Single-residue replacements in a nanobody modeled against the exodeoxyribonuclease VII small subunit

The target was the exodeoxyribonuclease VII small subunit from Candidatus Saccharibacteria.

Target sequence: MSKEHKTINEQMAQLQELVGWFEGDDFEIEQALDKYAEAEKLARDIQVQLTEYKNQITVLKKRFDQTDL

Starting nanobody, numbered sequentially along the chain: QVKLEESGGGSVQTGGSLRLTCAASGRLSDSSILGWFRQAPGKEREFVSGIGLRGSAKGYADSVKGRFTISRDNAKNTVDLQMNSLKPEDTAIYYCAAIAVVTVDGIRVPTMYWGQGTQVTVSS

The two are predicted to dock like this:
Amino acid sequence: MSKEHKTINEQMAQLQELVGWFEGDDFEIEQALDKYAEAEKLARDIQVQLTEYKNQITVLKKRFDQTDL
Amino acid sequence: QVKLEESGGGSVQTGGSLRLTCAASGRLSDSSILGWFRQAPGKEREFVSGIGLRGSAKGYADSVKGRFTISRDNAKNTVDLQMNSLKPEDTAIYYCAAIAVVTVDGIRVPTMYWGQGTQVTVSS
Repeated sequence: MSKEHKTINEQMAQLQELVGWFEGDDFEIEQALDKYAEAEKLARDIQVQLTEYKNQITVLKKRFDQTDL
Repeated sequence: QVKLEESGGGSVQTGGSLRLTCAASGRLSDSSILGWFRQAPGKEREFVSGIGLRGSAKGYADSVKGRFTISRDNAKNTVDLQMNSLKPEDTAIYYCAAIAVVTVDGIRVPTMYWGQGTQVTVSS
């Protein structure tokens, strides 16, 4: 069983920390490439999860809207 | 969006000097890092030099330390690479690069931008 189960909140916190590094004064371009790759992957994972949640909400809303008397 | 344009490339003899300029358009102030990379024929693109937003944090590849100097002019939105004591091994296409934080679907993400490159040729 996979243990990769980070919540969106946890992933967003990690992404914000990586973004903060790019806004800081400590800088090495070689580290920036590695940090960029990590941040890009994390952002893609978050966007996939957000899309999944939006789809789940849409399905639930359609069920409520289809309630007949 | 950040657009980068390199200039100052050309041909020189060993021991010569060139000055490359990267001119940025768009919101360069949102870029955290500006730098130079180079790619020789048949080789991977490699880091040459980088400079932070405030201009005080600088980095150089070991192969160019003491010979190349990077500087940044935020008023002109330019980054320069002064290349002295050039060697045939410095022959490559030189690319300017920037990383800027942008918002995509409400998420802040670092995004890399590249220039088109300028050729530097150092003859023996």

All structures and effects reported here were computed from predicted models of the complex, and none was measured.

Candidate 1. The modeled complex suggested that replacing methionine 112 with arginine, in CDR3, left binding about the same as in the starting design. Met112 had rested against Leu33 and Tyr36 of the target. Arg112 retained the contact with Tyr36 but not with Leu33, and the binder's Ile99 lost its contact with target Ala32. The aliphatic stem of arginine can lie along an aromatic ring much as methionine does, which may explain the tolerance. The starting sequence remained the working design.

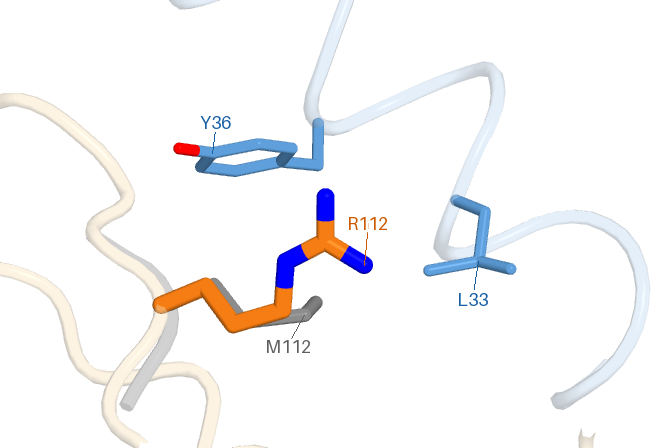
Methionine 112 to arginine, with the old side chain in gray, the new one in orange and target residues Leu33 and Tyr36 in blue. Here and below, any dashes link polar atoms that lie close in one sampled model; the text goes by what most predictions agree on, which may be fewer bonds.

Candidate 2. For glycine 52 to arginine, in CDR2, the predicted result was a large improvement in binding. Gly52, having no side chain, had only grazed Phe27 in a loop of the target. Arg52 lay against that ring and formed hydrogen bonds to the target backbone at Phe22, Glu23 and Gly24, where a helix runs into the loop. The binder's Arg54 also gained a hydrogen bond to the backbone of Glu23, while its Phe47 and Ile99 lost contact with target Ile29 and Ala32, respectively. The end of a helix exposes carbonyl oxygens that suit a positively charged hydrogen bond donor, and capping them probably outweighed the lost packing. This candidate became the working design.

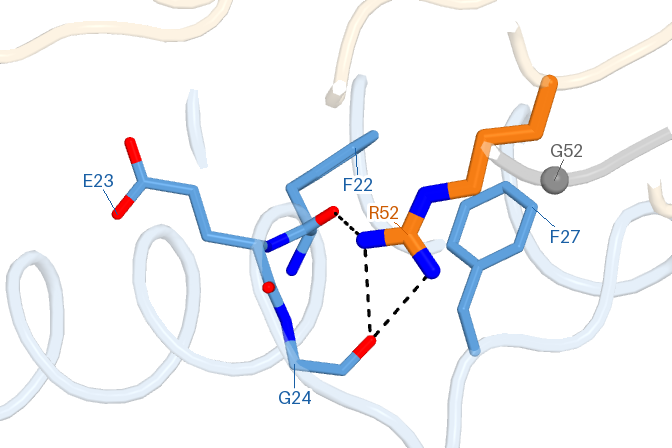
Glycine 52 to arginine, shown with target residues Phe22, Glu23, Gly24 and Phe27.

Candidate 3. Arginine 54 to lysine, also in CDR2, was predicted to make no appreciable difference. Arg54 had formed a salt bridge with target Asp25 and a hydrogen bond to the backbone of Glu23, whereas Lys54 held no persistent contact with the target. These interactions apparently contributed little, perhaps because exposed polar pairs compete with water or because lysine preserved the positive charge near the acidic loop. Arg54 was retained.

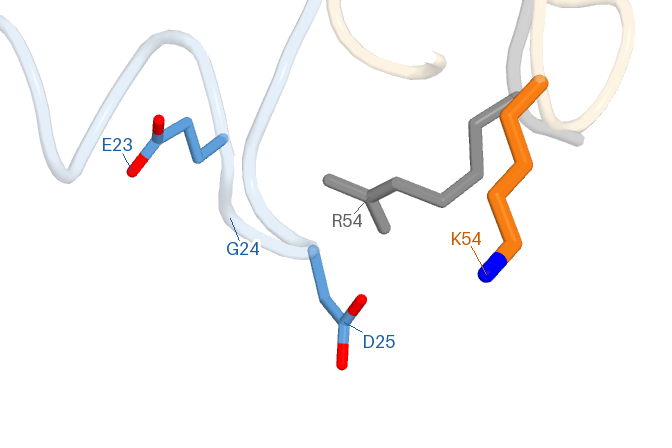
Arginine 54 to lysine, shown with target residues Glu23, Gly24 and Asp25.

Candidate 4. With isoleucine 99 changed to phenylalanine, in CDR3, the nanobody was predicted to bind far worse than the working design. Ile99 had sat against Phe22 and Tyr36 of the target. Phe99 still met Phe22 but touched Ala32 in place of Tyr36, and the binder's Val101 picked up a contact with target Glu23. Since the side chain remained hydrophobic and in contact, shape was the likelier problem: a broad, rigid ring may have fitted poorly in a space that suited a compact, branched residue. The replacement was discarded.

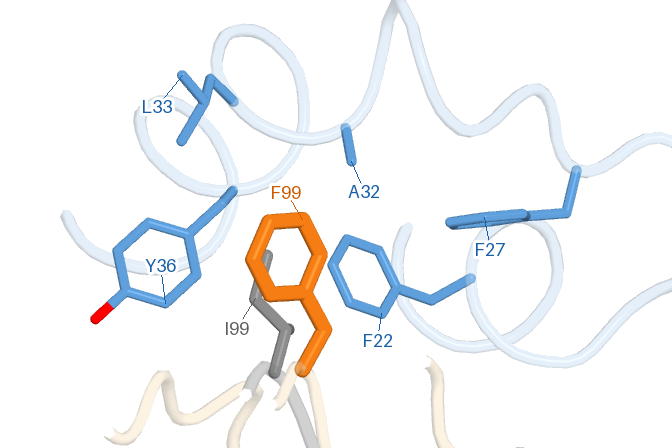
Isoleucine 99 to phenylalanine, shown with target residues Phe22, Phe27, Ala32, Leu33 and Tyr36.

Candidate 5. Changing arginine 52 to threonine rendered the binder much less potent in the prediction. Thr52 still packed against target Phe27, but the hydrogen bonds to the backbone of Phe22, Glu23 and Gly24 were gone. Threonine is uncharged and was presumably too short to reach those carbonyls. Taken with the glycine of the starting design, this suggested that the value of Arg52 lay mainly in its bonds to the backbone and that touching Phe27 was insufficient. Arg52 stayed in the working design.

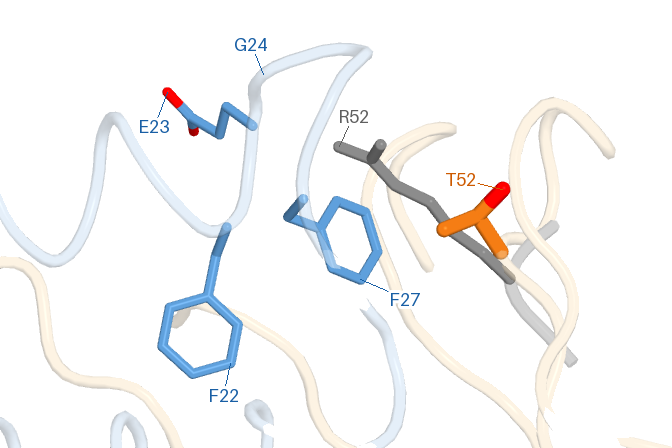
Arginine 52 to threonine, shown with target residues Phe22, Glu23, Gly24 and Phe27.

Candidate 6. The model indicated that glycine 59 to serine, in CDR2, did not change binding relative to the working design. Gly59 had made only marginal contact with Ile29 and Glu30 of the target, and Ser59 settled against Ile29. There seemed to be room for a small side chain, although a polar hydroxyl offers little to a hydrocarbon partner such as isoleucine. The replacement was not carried forward.

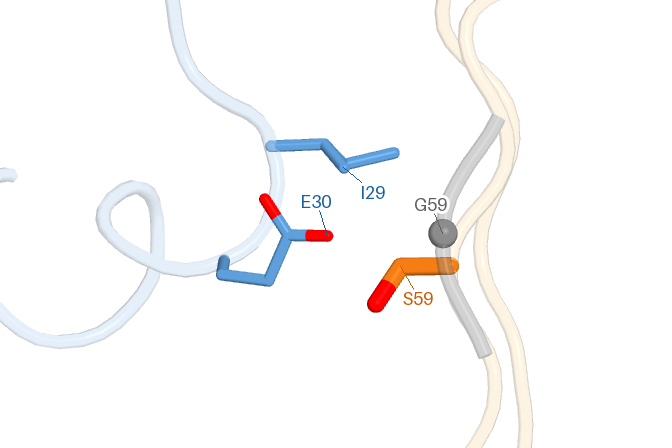
Glycine 59 to serine, shown with target residues Ile29 and Glu30.

Candidate 7. The computed result for threonine 111 to valine, in CDR3, was that binding held steady. The two residues are similar in shape, with a methyl group in valine taking the place of the hydroxyl, and each only brushed target Tyr36. The neighboring binder residue Pro110 gained a contact with Tyr36, without evident benefit. Position 111 probably buried too little surface for its polarity to matter, and threonine was kept.

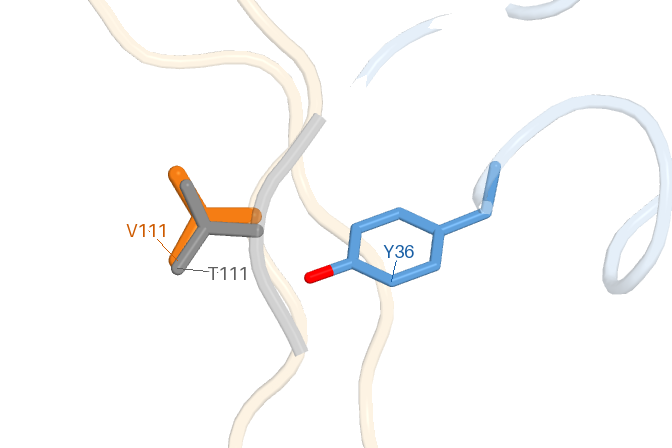
Threonine 111 to valine, shown with target residue Tyr36.

Candidate 8. Arginine 108 to lysine, in CDR3, was judged to make no difference to predicted binding. Like arginine, Lys108 laid its aliphatic stem against target Val19 and formed a salt bridge with target Glu23. A long side chain ending in a positive charge appeared sufficient, with no particular need for the guanidinium group. Because both residues were basic, the comparison did not show how much the salt bridge itself was worth. The working design was unchanged.

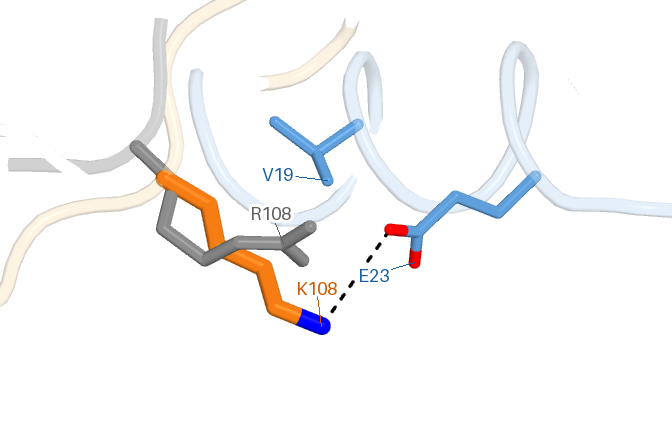
Arginine 108 to lysine, shown with target residues Val19 and Glu23.

Candidate 9. The variant carrying proline 110 to lysine, in CDR3, bound far worse in the prediction. Pro110 had nestled among Val19, Phe22 and Ala39, a hydrophobic patch on the target's helices. With lysine, the nanobody could not be placed reliably on the target, so no new contacts could be assigned. A long, charged side chain would be poorly accommodated in such a patch, and removing the proline ring may also have relaxed the conformation of CDR3. The replacement was discarded.

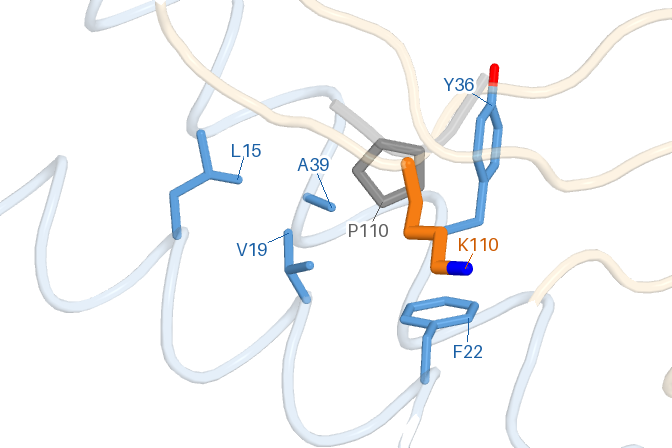
Proline 110 to lysine, shown with target residues Leu15, Val19, Phe22, Tyr36 and Ala39.

Candidate 10. Proline 110 to tryptophan was predicted to make the binder far less potent. The snug packing of proline against target Val19, Phe22 and Ala39 again gave way to an uncertain binding geometry. Tryptophan is largely nonpolar, so charge alone could not account for both results at this position. Lysine and tryptophan are each much larger than proline and lack its backbone constraint, which pointed to size, rigidity or both as the requirement. Pro110 was retained.

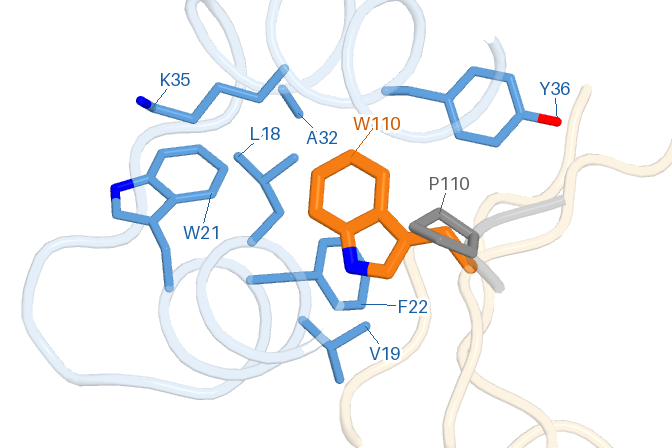
Proline 110 to tryptophan, shown with target residues including Val19, Trp21, Phe22 and Tyr36.

Candidate 11. The modeled complex suggested that glycine 59 to phenylalanine loosened binding relative to the working design. Whereas glycine had lain at the edge of target Ile29 and Glu30, Phe59 leaned on target Phe27, and contacts shifted across the interface. Binder residues Phe47, Val101 and Met112 gained contacts with target Ile29, Glu23 and Leu33, respectively. However, the binder's Ile33 parted from target Phe22 and Ile29, and Arg52 lost its hydrogen bond to the backbone of Glu23. Given that serine had been tolerated, the bulky ring probably nudged the nanobody into a less favorable position. Gly59 was kept.

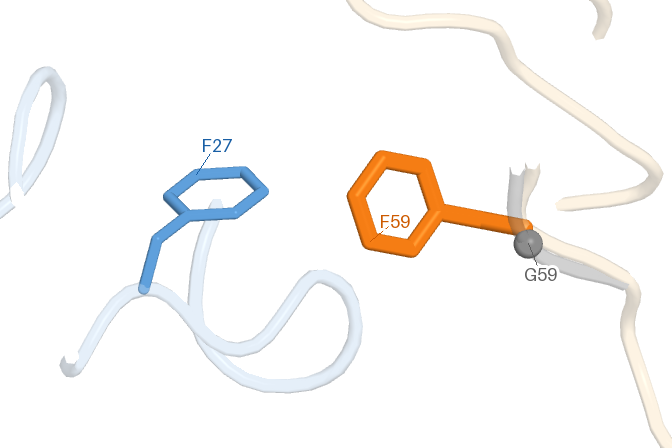
Glycine 59 to phenylalanine, shown with target residue Phe27 and with the previous binder superimposed on the new pose.

Candidate 12. For lysine 58 to phenylalanine, in CDR2, predicted binding remained level. Lys58 had scarcely reached target Ile29, and the same was true of Phe58. Exchanging a flexible, charged side chain for an aromatic one thus produced no new packing, which suggested that this position lay largely outside the interface. The replacement was not adopted.

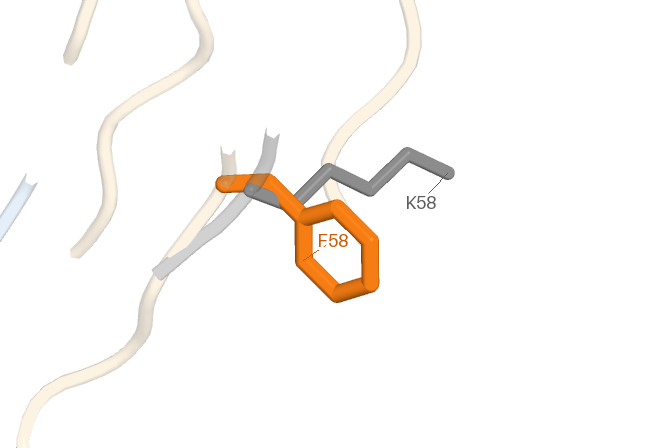
Lysine 58 to phenylalanine, with no target residue near enough to be drawn.

Candidate 13. Isoleucine 107 to threonine, in CDR3, made no clear difference in the prediction. Ile107 had contacted target Ile46 and Gln47 in the starting complex but rested on Met12 in the working design. Thr107 maintained the contact with Met12, and the backbone of the binder's Arg108 gained a hydrogen bond to target Gln16. Threonine preserves the branching of isoleucine and offers a methyl group, which may have been enough for this contact. Ile107 was retained.

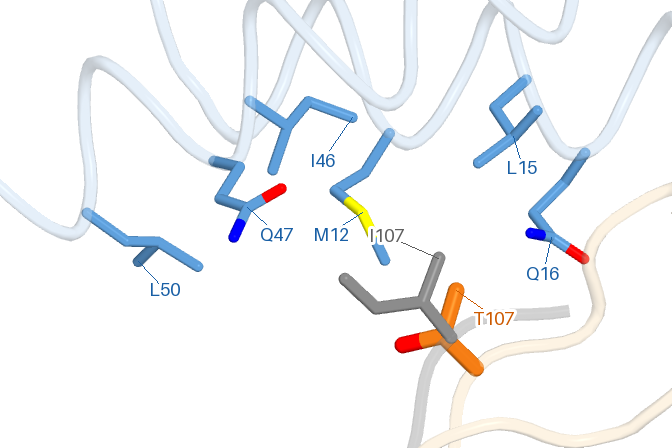
Isoleucine 107 to threonine, shown with target residues Met12, Leu15, Gln16, Ile46, Gln47 and Leu50.

Candidate 14. With isoleucine 99 changed to methionine, the modeled interface bound far worse. Ile99 had touched both Phe22 and Tyr36 of the target, while Met99 touched only Phe22, and the binder's Ile33 lost its own contact with Phe22. Methionine resembles isoleucine in volume and is also hydrophobic, but it is unbranched and more flexible. Together with the phenylalanine result, this implied that the compact, beta-branched shape of isoleucine mattered, possibly by supporting the packing around target Phe22. The replacement was discarded.

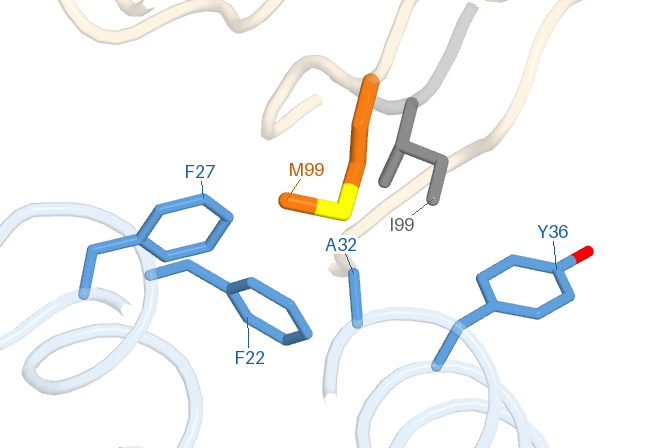
Isoleucine 99 to methionine, shown with target residues Phe22, Phe27, Ala32 and Tyr36.

Candidate 15. Valine 109 to glutamine, in CDR3, rendered the binder more potent in the prediction. Val109 had contacted target Ala43, whereas the longer Gln109 lay against target Leu15. In the binder, the backbone of Arg108 gained a hydrogen bond to target Gln16 and Pro110 gained a contact with target Tyr36, while Ile99 lost Tyr36 and Arg108 lost Val19. The methylene groups of glutamine can pack on leucine while its amide remains solvated, and this may have seated CDR3 better. Each of the two neighboring gains had appeared earlier without benefit, however, so the contacts only partly explained the result. This candidate became the working design, carrying both Arg52 and Gln109.

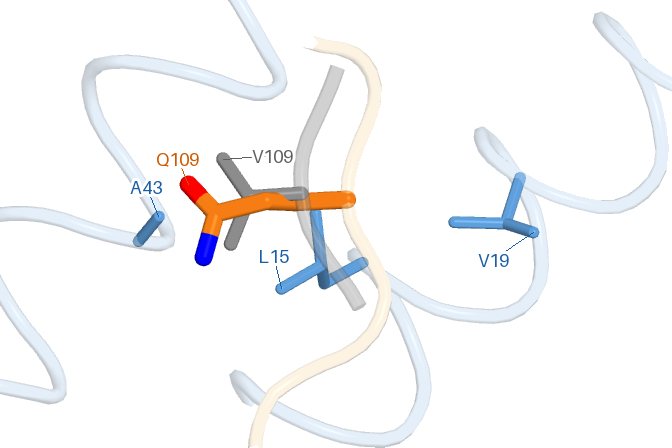
Valine 109 to glutamine, shown with target residues Leu15, Val19 and Ala43.

Candidate 16. The model suggested that lysine 58 to asparagine did not alter binding relative to the new working design. Asn58, like lysine, made only glancing contact with target Ile29 and formed no hydrogen bond across the interface. Neither the length nor the positive charge of lysine seemed to be needed here, and the short amide offered no advantage. Lys58 was kept.

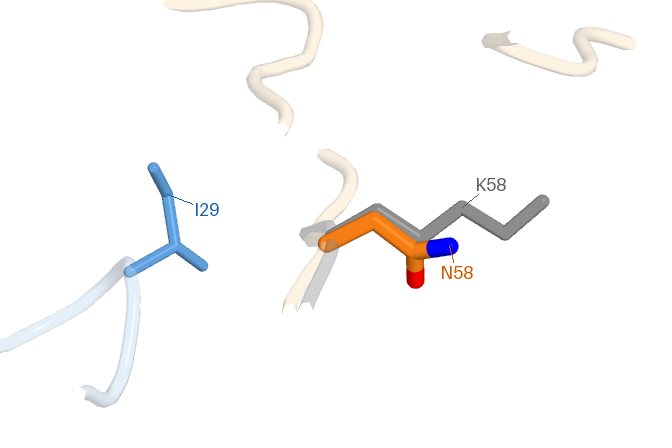
Lysine 58 to asparagine, shown with target residue Ile29.

Candidate 17. The predicted outcome for lysine 58 to leucine was that binding held steady. Leucine would be a natural partner for target Ile29, but it too remained at the fringe of that residue. Basic, aromatic, amide and aliphatic side chains had all behaved alike at position 58, probably because none engaged the target appreciably. The replacement was not carried forward.

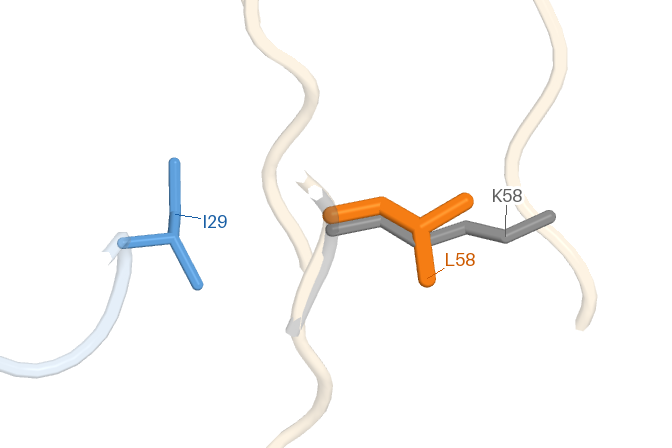
Lysine 58 to leucine, shown with target residue Ile29.

The best design overall was candidate 15, which combined glycine 52 to arginine with valine 109 to glutamine. It was predicted to bind far better than the starting nanobody, although its interface was modeled with only moderate confidence.

Final sequence: QVKLEESGGGSVQTGGSLRLTCAASGRLSDSSILGWFRQAPGKEREFVSGIRLRGSAKGYADSVKGRFTISRDNAKNTVDLQMNSLKPEDTAIYYCAAIAVVTVDGIRQPTMYWGQGTQVTVSS

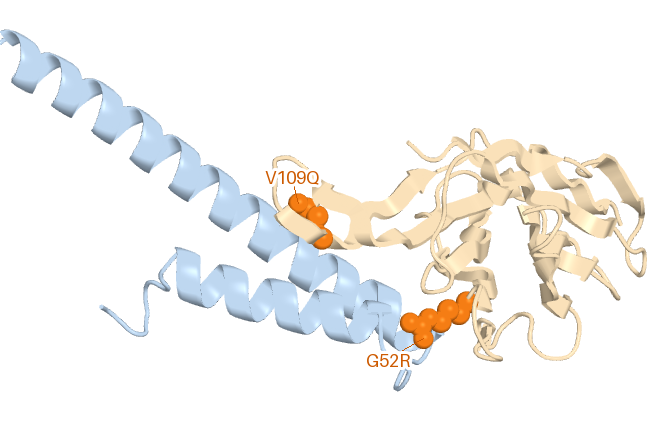
The whole final complex, with the target in pale blue, the binder in pale orange and the side chains that differ from the start, Arg52 and Gln109, as orange spheres.

The predictions favored a binder that combined backbone hydrogen bonding with closely fitted hydrophobic packing around target Phe22. Binder position 52 called for a long, positively charged donor, here arginine, able to reach the target backbone from Phe22 to Gly24 while lying on Phe27. Position 99 favored compact, branched isoleucine against target Phe22, and position 110 favored small, rigid proline among target Phe22, Tyr36 and Ala39. At position 109, glutamine reaching target Leu15 was preferred to valine. Binder residues Ile33, Phe37 and Phe47 added hydrophobic contacts with target Phe22, Phe27, Leu33 and Ile29, but were not varied.

The models were indifferent to the replacements tried at binder positions 58, 107, 111 and 112, and accepted either arginine or lysine at 54 and 108, near the target's acidic Asp25 and Glu23. They disfavored short side chains at 52, phenylalanine or methionine at 99, large residues in place of Pro110, and a bulky ring at 59, where glycine or serine sufficed.